Mutating a nanobody against a Burkholderiales DNA-binding protein

Target, a DNA-binding protein from Burkholderiales (possibly one domain of it): MTDDLARELNEQFVQQFGPILSSAELVKALGYSSMAAYRQAITRDTVPVPLFQIRNRRGRFALARDVAIWLSEQRRSATMGGSARSTNDAK

Starting nanobody, numbered sequentially along the chain: EVQLVESGGGLVQAGGSLRLSCAASGSISSANIMGWYRQAPGKQRVVVASIINGVLTLYSNSVKGRFTISRDNAKNTVYLQMNSLKPEDTAVYYCWLLFAGRGDYWGQGTQVTVSS

Structure prediction before any mutation:
């Protein structure tokens, strides 16, 4: 069984914004403090999801699916994936 | 380490409203995802509503327009306002918080029962 969190978040994103997220959604969904902080991350190539351009549209875009996967992975990176080595267990 | 305690569940007639609260033992302001899940008898636990990075609210189709997730960082509390309740909303409701780099935390759940 795949990670239901990513599927559920993608469904919520797609329902609310469609399958492609613009900079306004990406700033919020990726947790940048401002559009300026987000633009710096683009310049430094540190945005954690693939970005792309769309013909005749300004700015950068990402697939809702990729953002949902990235958000769900924030839980798993804390646990190191697999079985049970979460920071919660260490305490 | 954060402990979460839900409250506000109970028995309500269809068409009614309930407000769930989730009190956290520590600060919620840095949570990357704040969420409410529910689990009906014999079914998998599924997401109902989420707040991403404190600012972006998302809802499942089944509750959109009827439920509202919110939070009060000063009180370290997440809320779920549930309006126009249906028997299909009957479930145990769980609060869930994700802190990137630290992990996720679940509450114990609160029962919501909607009678027809």
């Amino acid at each position: 069984m795949t990670d239901d969190l990513a599927r559920e978040l993608n469904e919520q994103f797609v329902q609310q914004f469609g399958p492609i997220l613009s900079s306004a959604e990406l700033v919020k969904a990726l947790g940048y403090s401002s559009m300026a902080a987000y633009r710096q991350a683009i310049t430094r190539d540190t945005v954690p999801v693939p970005l792309f351009q769309i013909r005749n549209r300004r700015g950068r875009f990402a697939l809702a699916r990729d953002v949902a996967i990235w958000l769900s992975e924030q839980r798993r990176s804390a646990t190191m994936g697999g079985s049970a080595r979460s920071t919660n267990d260490a305490k | 380490e954060v402990q979460l305690v839900e409250s506000g569940g109970g028995l309500v007639q269809a068409g009614g409203s309930l407000r769930l609260s989730c009190a956290a033992s520590g600060s919620i302001s840095s949570a990357n995802i704040m969420g409410w899940y529910r689990q009906a008898p014999g079914k998998q636990r599924v997401v109902v509503a989420s707040i991403i990075n404190g600012v972006l609210t998302l809802y499942s189709n089944s509750v959109k327009g009827r439920f509202t997730i919110s939070r009060d960082n000063a009180k370290n509390t997440v809320y779920l306002q549930m309006n126009s309740l249906k028997p299909e909303d009957t479930a145990v409701y769980y609060c869930w918080l994700l802190f990137a780099g630290r992990g996720d935390y679940w509450g114990q759940g609160t029962q919501v029962t909607v009678s027809s």

All structures and effects on binding here are computed predictions, not measurements.

How does Tyr59Asn, in the binder's CDR2, alter the interaction with the target?

Result: The predicted interaction is enhanced, and this mutant becomes the parent, the design that later mutants build on and are compared with. Tyr59 only grazes target Gln12 and Gln16, whereas Asn59 hydrogen-bonds to Gln16 through its backbone. The smaller residue may let the chain settle closer, although binder Leu98 loses contact with target Gln74, and binder Asp104 with target Arg75.

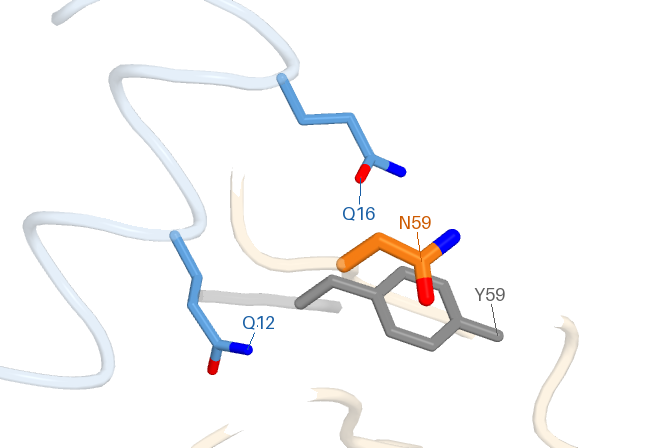
Tyr59Asn near target Gln12 and Gln16, with the old side chain gray, the new one orange and target residues blue. Each close-up shows one of several predicted models, with close polar atoms joined by dashes; the text counts only contacts that most of the models share.

Does Gly101Val, in CDR3, raise binding?

Result: It doesn't; predicted binding is flat, and the parent stays. Gly101 brushes target Gln74 and Ala78, and valine brushes only Ala78, so the added hydrophobic group seems to find little to cover.

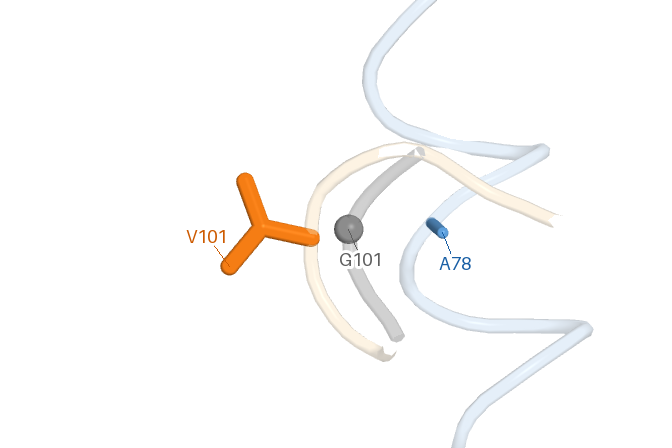
Gly101Val beside target Ala78.

Is it true that the CDR2 mutant Asn53Tyr binds more poorly than the parent?

Result: Yes, it is predicted to bind far more poorly and is dropped. Asn53 hydrogen-bonds to the backbone of target Lys28 and Ala29 and rests against Gly31, where a helix gives way to a loop. The mutant cannot be placed reliably on the target, perhaps because a large ring cannot reproduce the small amide's bonds.

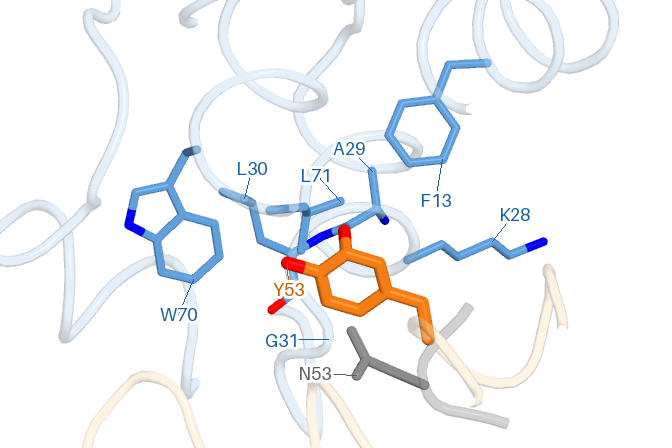
Asn53Tyr with target Lys28, Ala29, Gly31 and their neighbors.

What does Asn53Ala do to binding?

Result: It severely impairs predicted binding, so Asn53 stays. Again no dependable binding mode emerges. Alanine is too small to crowd the site but has no side-chain group to bond with the backbone of target Lys28 and Ala29, which suggests that those bonds themselves matter.

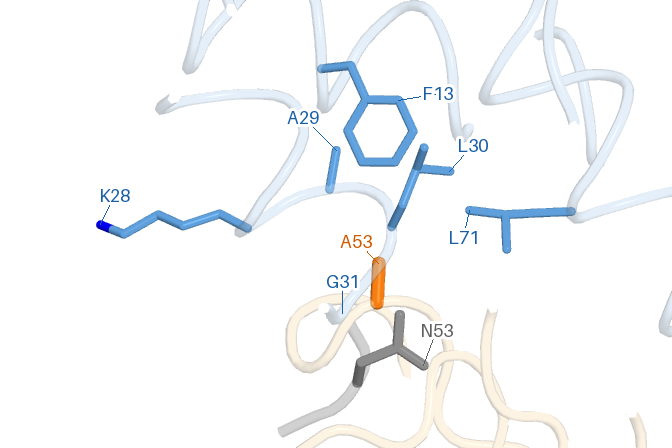
Asn53Ala among target residues including Lys28, Ala29 and Gly31.

How does Gly101Ser change the interaction?

Result: The computed interaction is essentially unaltered, and the parent is kept. Glycine's faint contacts with target Gln74 and Ala78 give way to a serine with no lasting partner. In this parent, neither a small polar group nor valine appears useful here.

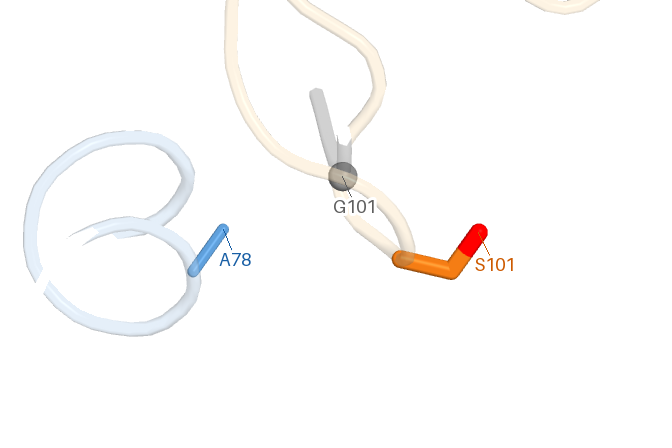
Gly101Ser near target Ala78.

Does Leu58Asn, in CDR2, improve binding?

Result: It doesn't; it sharply lowers predicted binding and is discarded. Leu58 nestles against target Gln12, Phe13 and Phe17, while the mutant's position on the target is uncertain. Asparagine is close to leucine in size, but its polar amide is probably a poor partner for aromatic rings.

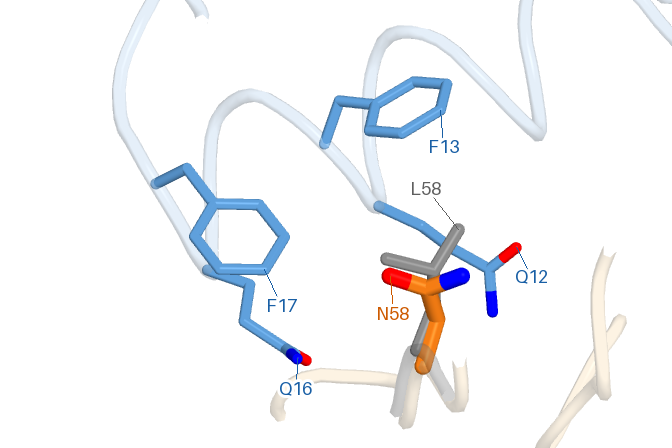
Leu58Asn overlaid on the parent's pose, with target Gln12, Phe13, Gln16 and Phe17.

Is Arg102Lys, in CDR3, a weaker binder than the parent?

Result: No, predicted binding is comparable, and Arg102 is retained. Both side chains are long and positively charged, and each just skims target Ala78, as would be expected of a position at the margin of the interface.

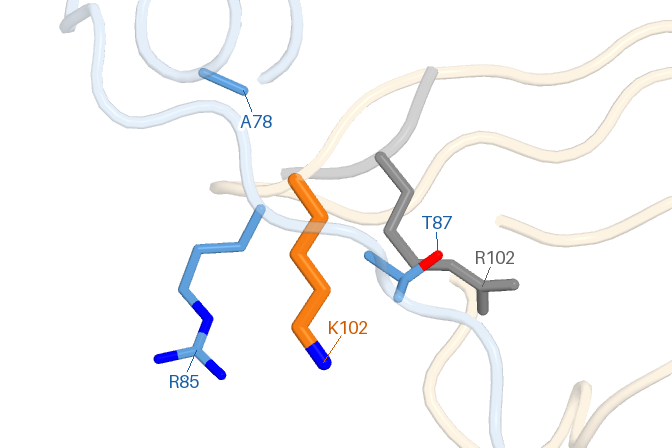
Arg102Lys with target Ala78, Arg85 and Thr87.

What effect does Asn53Asp have on binding?

Result: It greatly impairs modelled binding, and the parent stands. The mutant has no trustworthy pose. Aspartate keeps asparagine's shape but replaces the hydrogen-donating amide with a negative carboxylate. Asn53 therefore probably donates to the backbone carbonyls of target Lys28 and Ala29, which aspartate would repel.

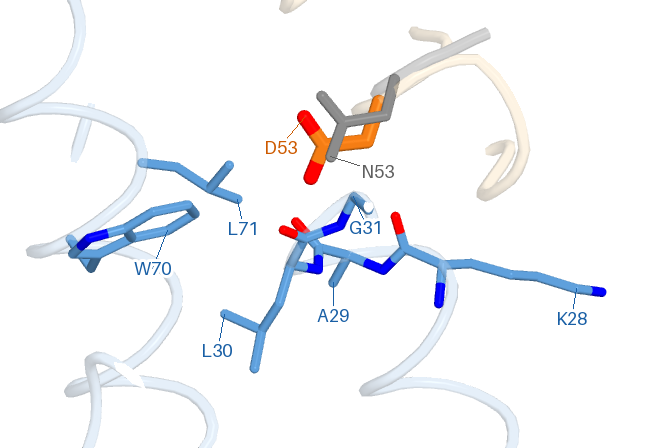
Asn53Asp superimposed on the parent's pose, near target Lys28, Ala29 and Gly31.

How does Asn32Leu, in CDR1, alter the interaction?

Result: The interaction is predicted to strengthen, and Leu32 joins Asn59 in the new parent. Asn32 has no consistent contact with the target, but leucine lies against target Leu71 and Gln74. The gain plausibly comes from burying nonpolar surface on this helix.

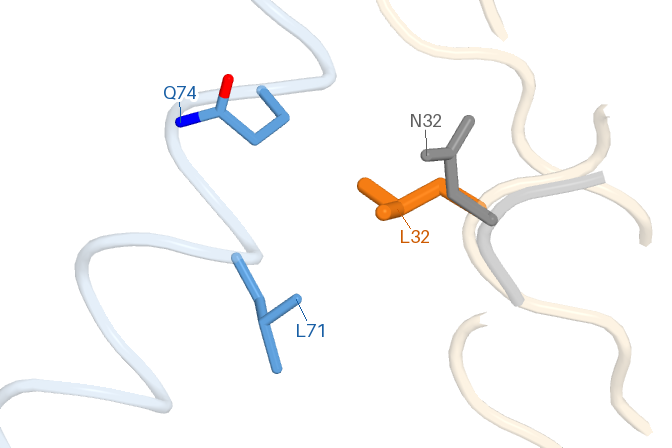
Asn32Leu beside target Leu71 and Gln74.

Does Asn53Glu raise binding?

Result: It doesn't; predicted binding falls steeply, and Asn53 remains. No convincing complex is found. Glutamate reaches further than aspartate but likewise has no side-chain hydrogen to offer the backbone of target Lys28 and Ala29. Taken together, the replacements point to a need for a compact hydrogen-bond donor.

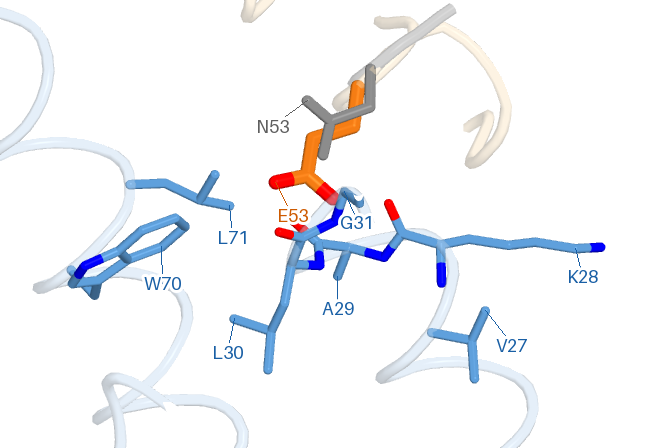
Asn53Glu set onto the parent's pose, with target Lys28, Ala29, Gly31 and nearby residues.

Is it true that Leu58Asn weakens binding when the parent carries Leu32?

Result: Yes, predicted binding is again far weaker, and the mutation is rejected. Leucine's fit against target Gln12, Phe13 and Phe17 gives way to an unresolved binding mode. The added CDR1 contact apparently cannot make up for a polar residue on this hydrophobic patch.

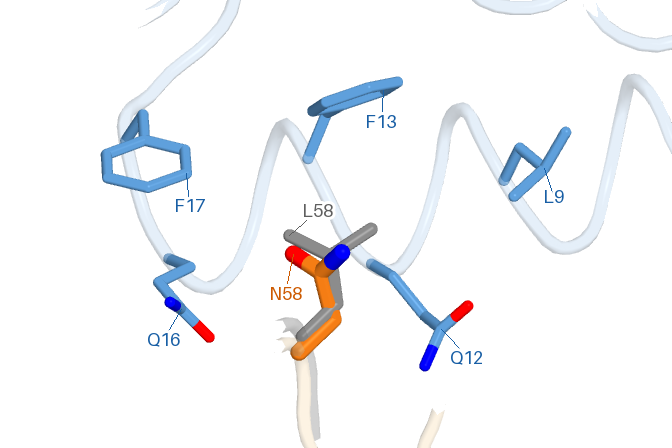
Leu58Asn overlaid on the parent's pose, with target Leu9, Gln12, Phe13, Gln16 and Phe17.

What does Val55Asp, in CDR2, do to binding?

Result: It impairs predicted binding, so Val55 is kept. Both residues lie against target Lys28, but aspartate forms no salt bridge despite the opposite charges. Valine may be better suited to the hydrocarbon stem of the lysine, where a carboxylate would shed water for little return.

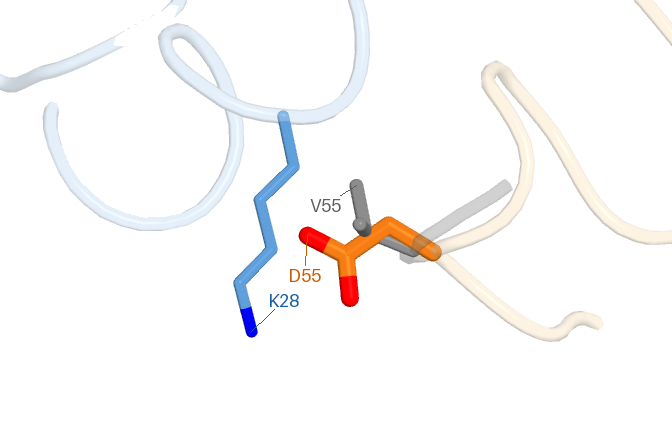
Val55Asp next to target Lys28.

How does Ser50Arg, in CDR2, affect the interaction?

Result: The modelled interaction is enhanced, and Arg50 is carried into the parent. Ser50 hydrogen-bonds to target Gln12. Arginine keeps that bond, lies along Leu9 and forms a salt bridge with Glu8, so its reach and charge appear to suit this helix.

Elsewhere, the backbone of binder Gly101 gains a hydrogen bond to target Ser77. Binder Val47 loses contact with target Glu8, binder Leu58 leaves target Phe17, and binder Asn61 loses a backbone hydrogen bond to target Gln15.

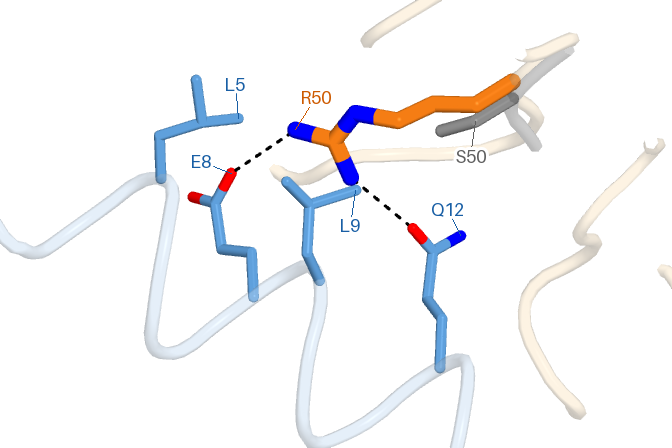
Ser50Arg with target Leu5, Glu8, Leu9 and Gln12.

Does Ala100Gln, in CDR3, increase binding?

Result: It doesn't; computed binding is about level, and the parent is unchanged. Alanine hardly reaches target Gln74, while glutamine hydrogen-bonds to it and touches Arg85. However, binder Gly101 loses its bond to target Ser77, and the gains and loss may cancel.

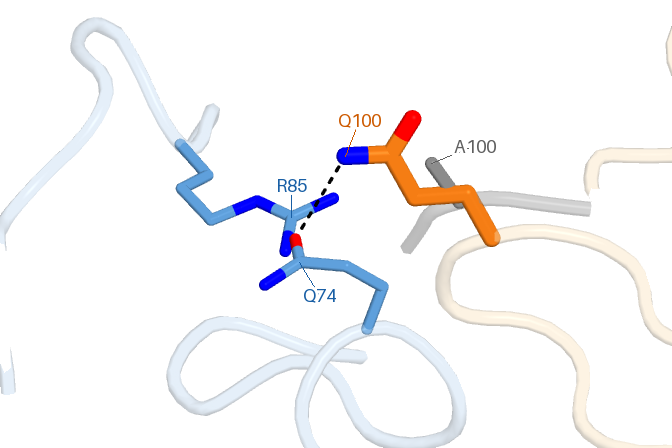
Ala100Gln with target Gln74 and Arg85.

Does the CDR3 mutant Leu98Asp bind more poorly than the parent?

Result: Yes, its predicted binding is weaker, and it is set aside. Aspartate lies against target Arg75 as leucine does, without forming a salt bridge. Binder Ile33 also loses contact with target Leu9, and binder Gly101 its bond to target Ser77. As with Val55, a nonpolar neighbor seems to suit a basic side chain better than an unpaired acid does.

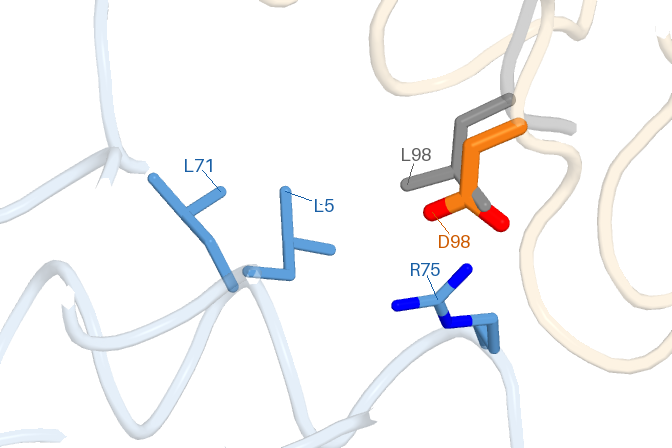
Leu98Asp with target Leu5, Leu71 and Arg75.

What does Gly101Leu do to binding?

Result: It reduces predicted binding, and Gly101 stays. In this parent, glycine's backbone hydrogen-bonds to target Ser77 and to the backbone of Gln74. Leucine keeps neither bond and only grazes Ala78, and the binder shifts on the target. Valine and serine were tolerated before these bonds appeared, so the cost may reflect the closer fit, leucine's greater bulk, or both.

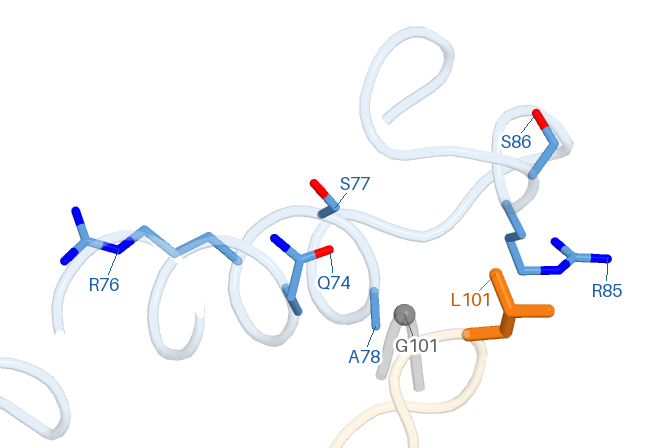
Gly101Leu near target Gln74, Ser77, Ala78 and surrounding residues.

How does Leu32Asp change the interaction?

Result: The predicted interaction is greatly diminished, so Leu32 is retained. Leucine covers target Leu71 and Gln74, whereas the mutant cannot be positioned with any certainty. Since neutral asparagine was tolerated in earlier parents, a charge beside target Leu71 probably does harm beyond the loss of packing.

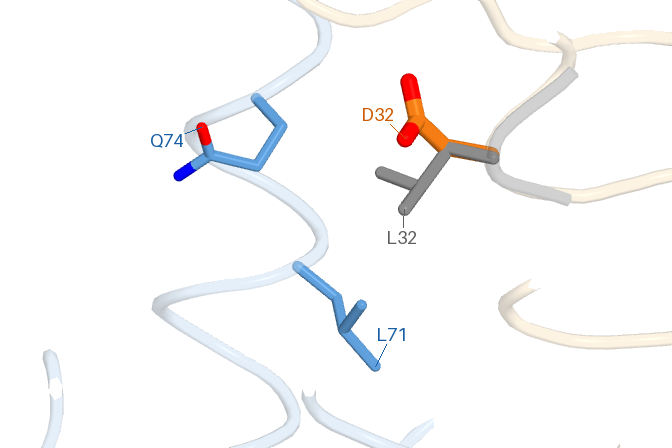
Leu32Asp superimposed on the parent's pose, beside target Leu71 and Gln74.

Does Leu58Pro strengthen binding?

Result: It doesn't; it lowers predicted binding drastically, and the parent is kept. Leu58 sits against target Gln12 and Phe13, and no reliable pose is found with proline. Like asparagine, proline probably fails to supply leucine's hydrophobic fit, and it may also distort the backbone between binder Thr57 and Asn59, which both bond to target Gln16.

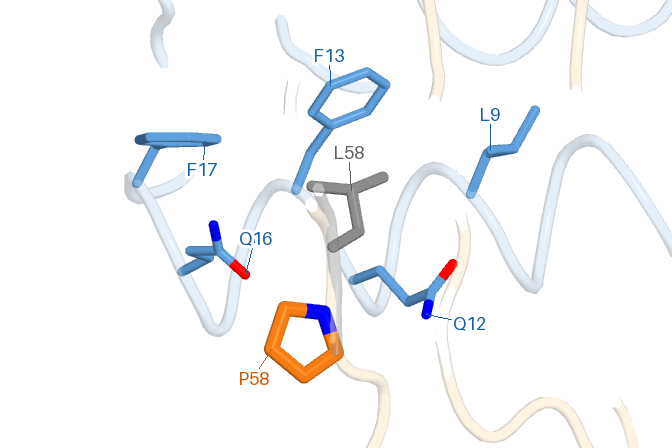
Leu58Pro set onto the parent's pose, with target Leu9, Gln12, Phe13, Gln16 and Phe17.

The best design overall carries Asn32Leu, Ser50Arg and Tyr59Asn. It is predicted to bind far better than the starting nanobody, with a confidently modelled interface.

Final sequence: EVQLVESGGGLVQAGGSLRLSCAASGSISSALIMGWYRQAPGKQRVVVARIINGVLTLNSNSVKGRFTISRDNAKNTVYLQMNSLKPEDTAVYYCWLLFAGRGDYWGQGTQVTVSS

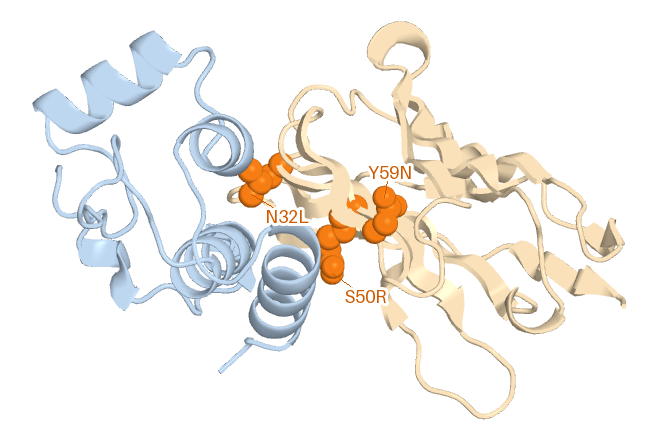
The whole final complex, with the target pale blue, the binder pale orange and side chains that differ from the start as orange spheres.

What does this target want from a binder?

The predictions favor an interface centered on CDR2. Binder position 53 needs asparagine, a compact donor to the backbone of target Lys28 and Ala29, and position 58 needs a hydrophobic side chain such as leucine against target Phe13. Arg50 suits target Glu8, Leu9 and Gln12, Asn59 allows a backbone bond to target Gln16, and Val55 suits target Lys28. Binder Ile52 and Leu56 add hydrophobic contacts, though neither was varied.

On the target helix bearing Leu71, Gln74 and Arg75, the predictions favor leucines at binder positions 32 and 98, with Gly101 bonding through its backbone. Positions 100 and 102 tolerate the replacements tried without benefit.

The changes predicted to hurt are replacing Asn53, putting asparagine or proline at 58, adding leucine's bulk at 101, and placing aspartate at 32, 55 or 98. A nearby lysine or arginine on the target is not reason enough to introduce an acid.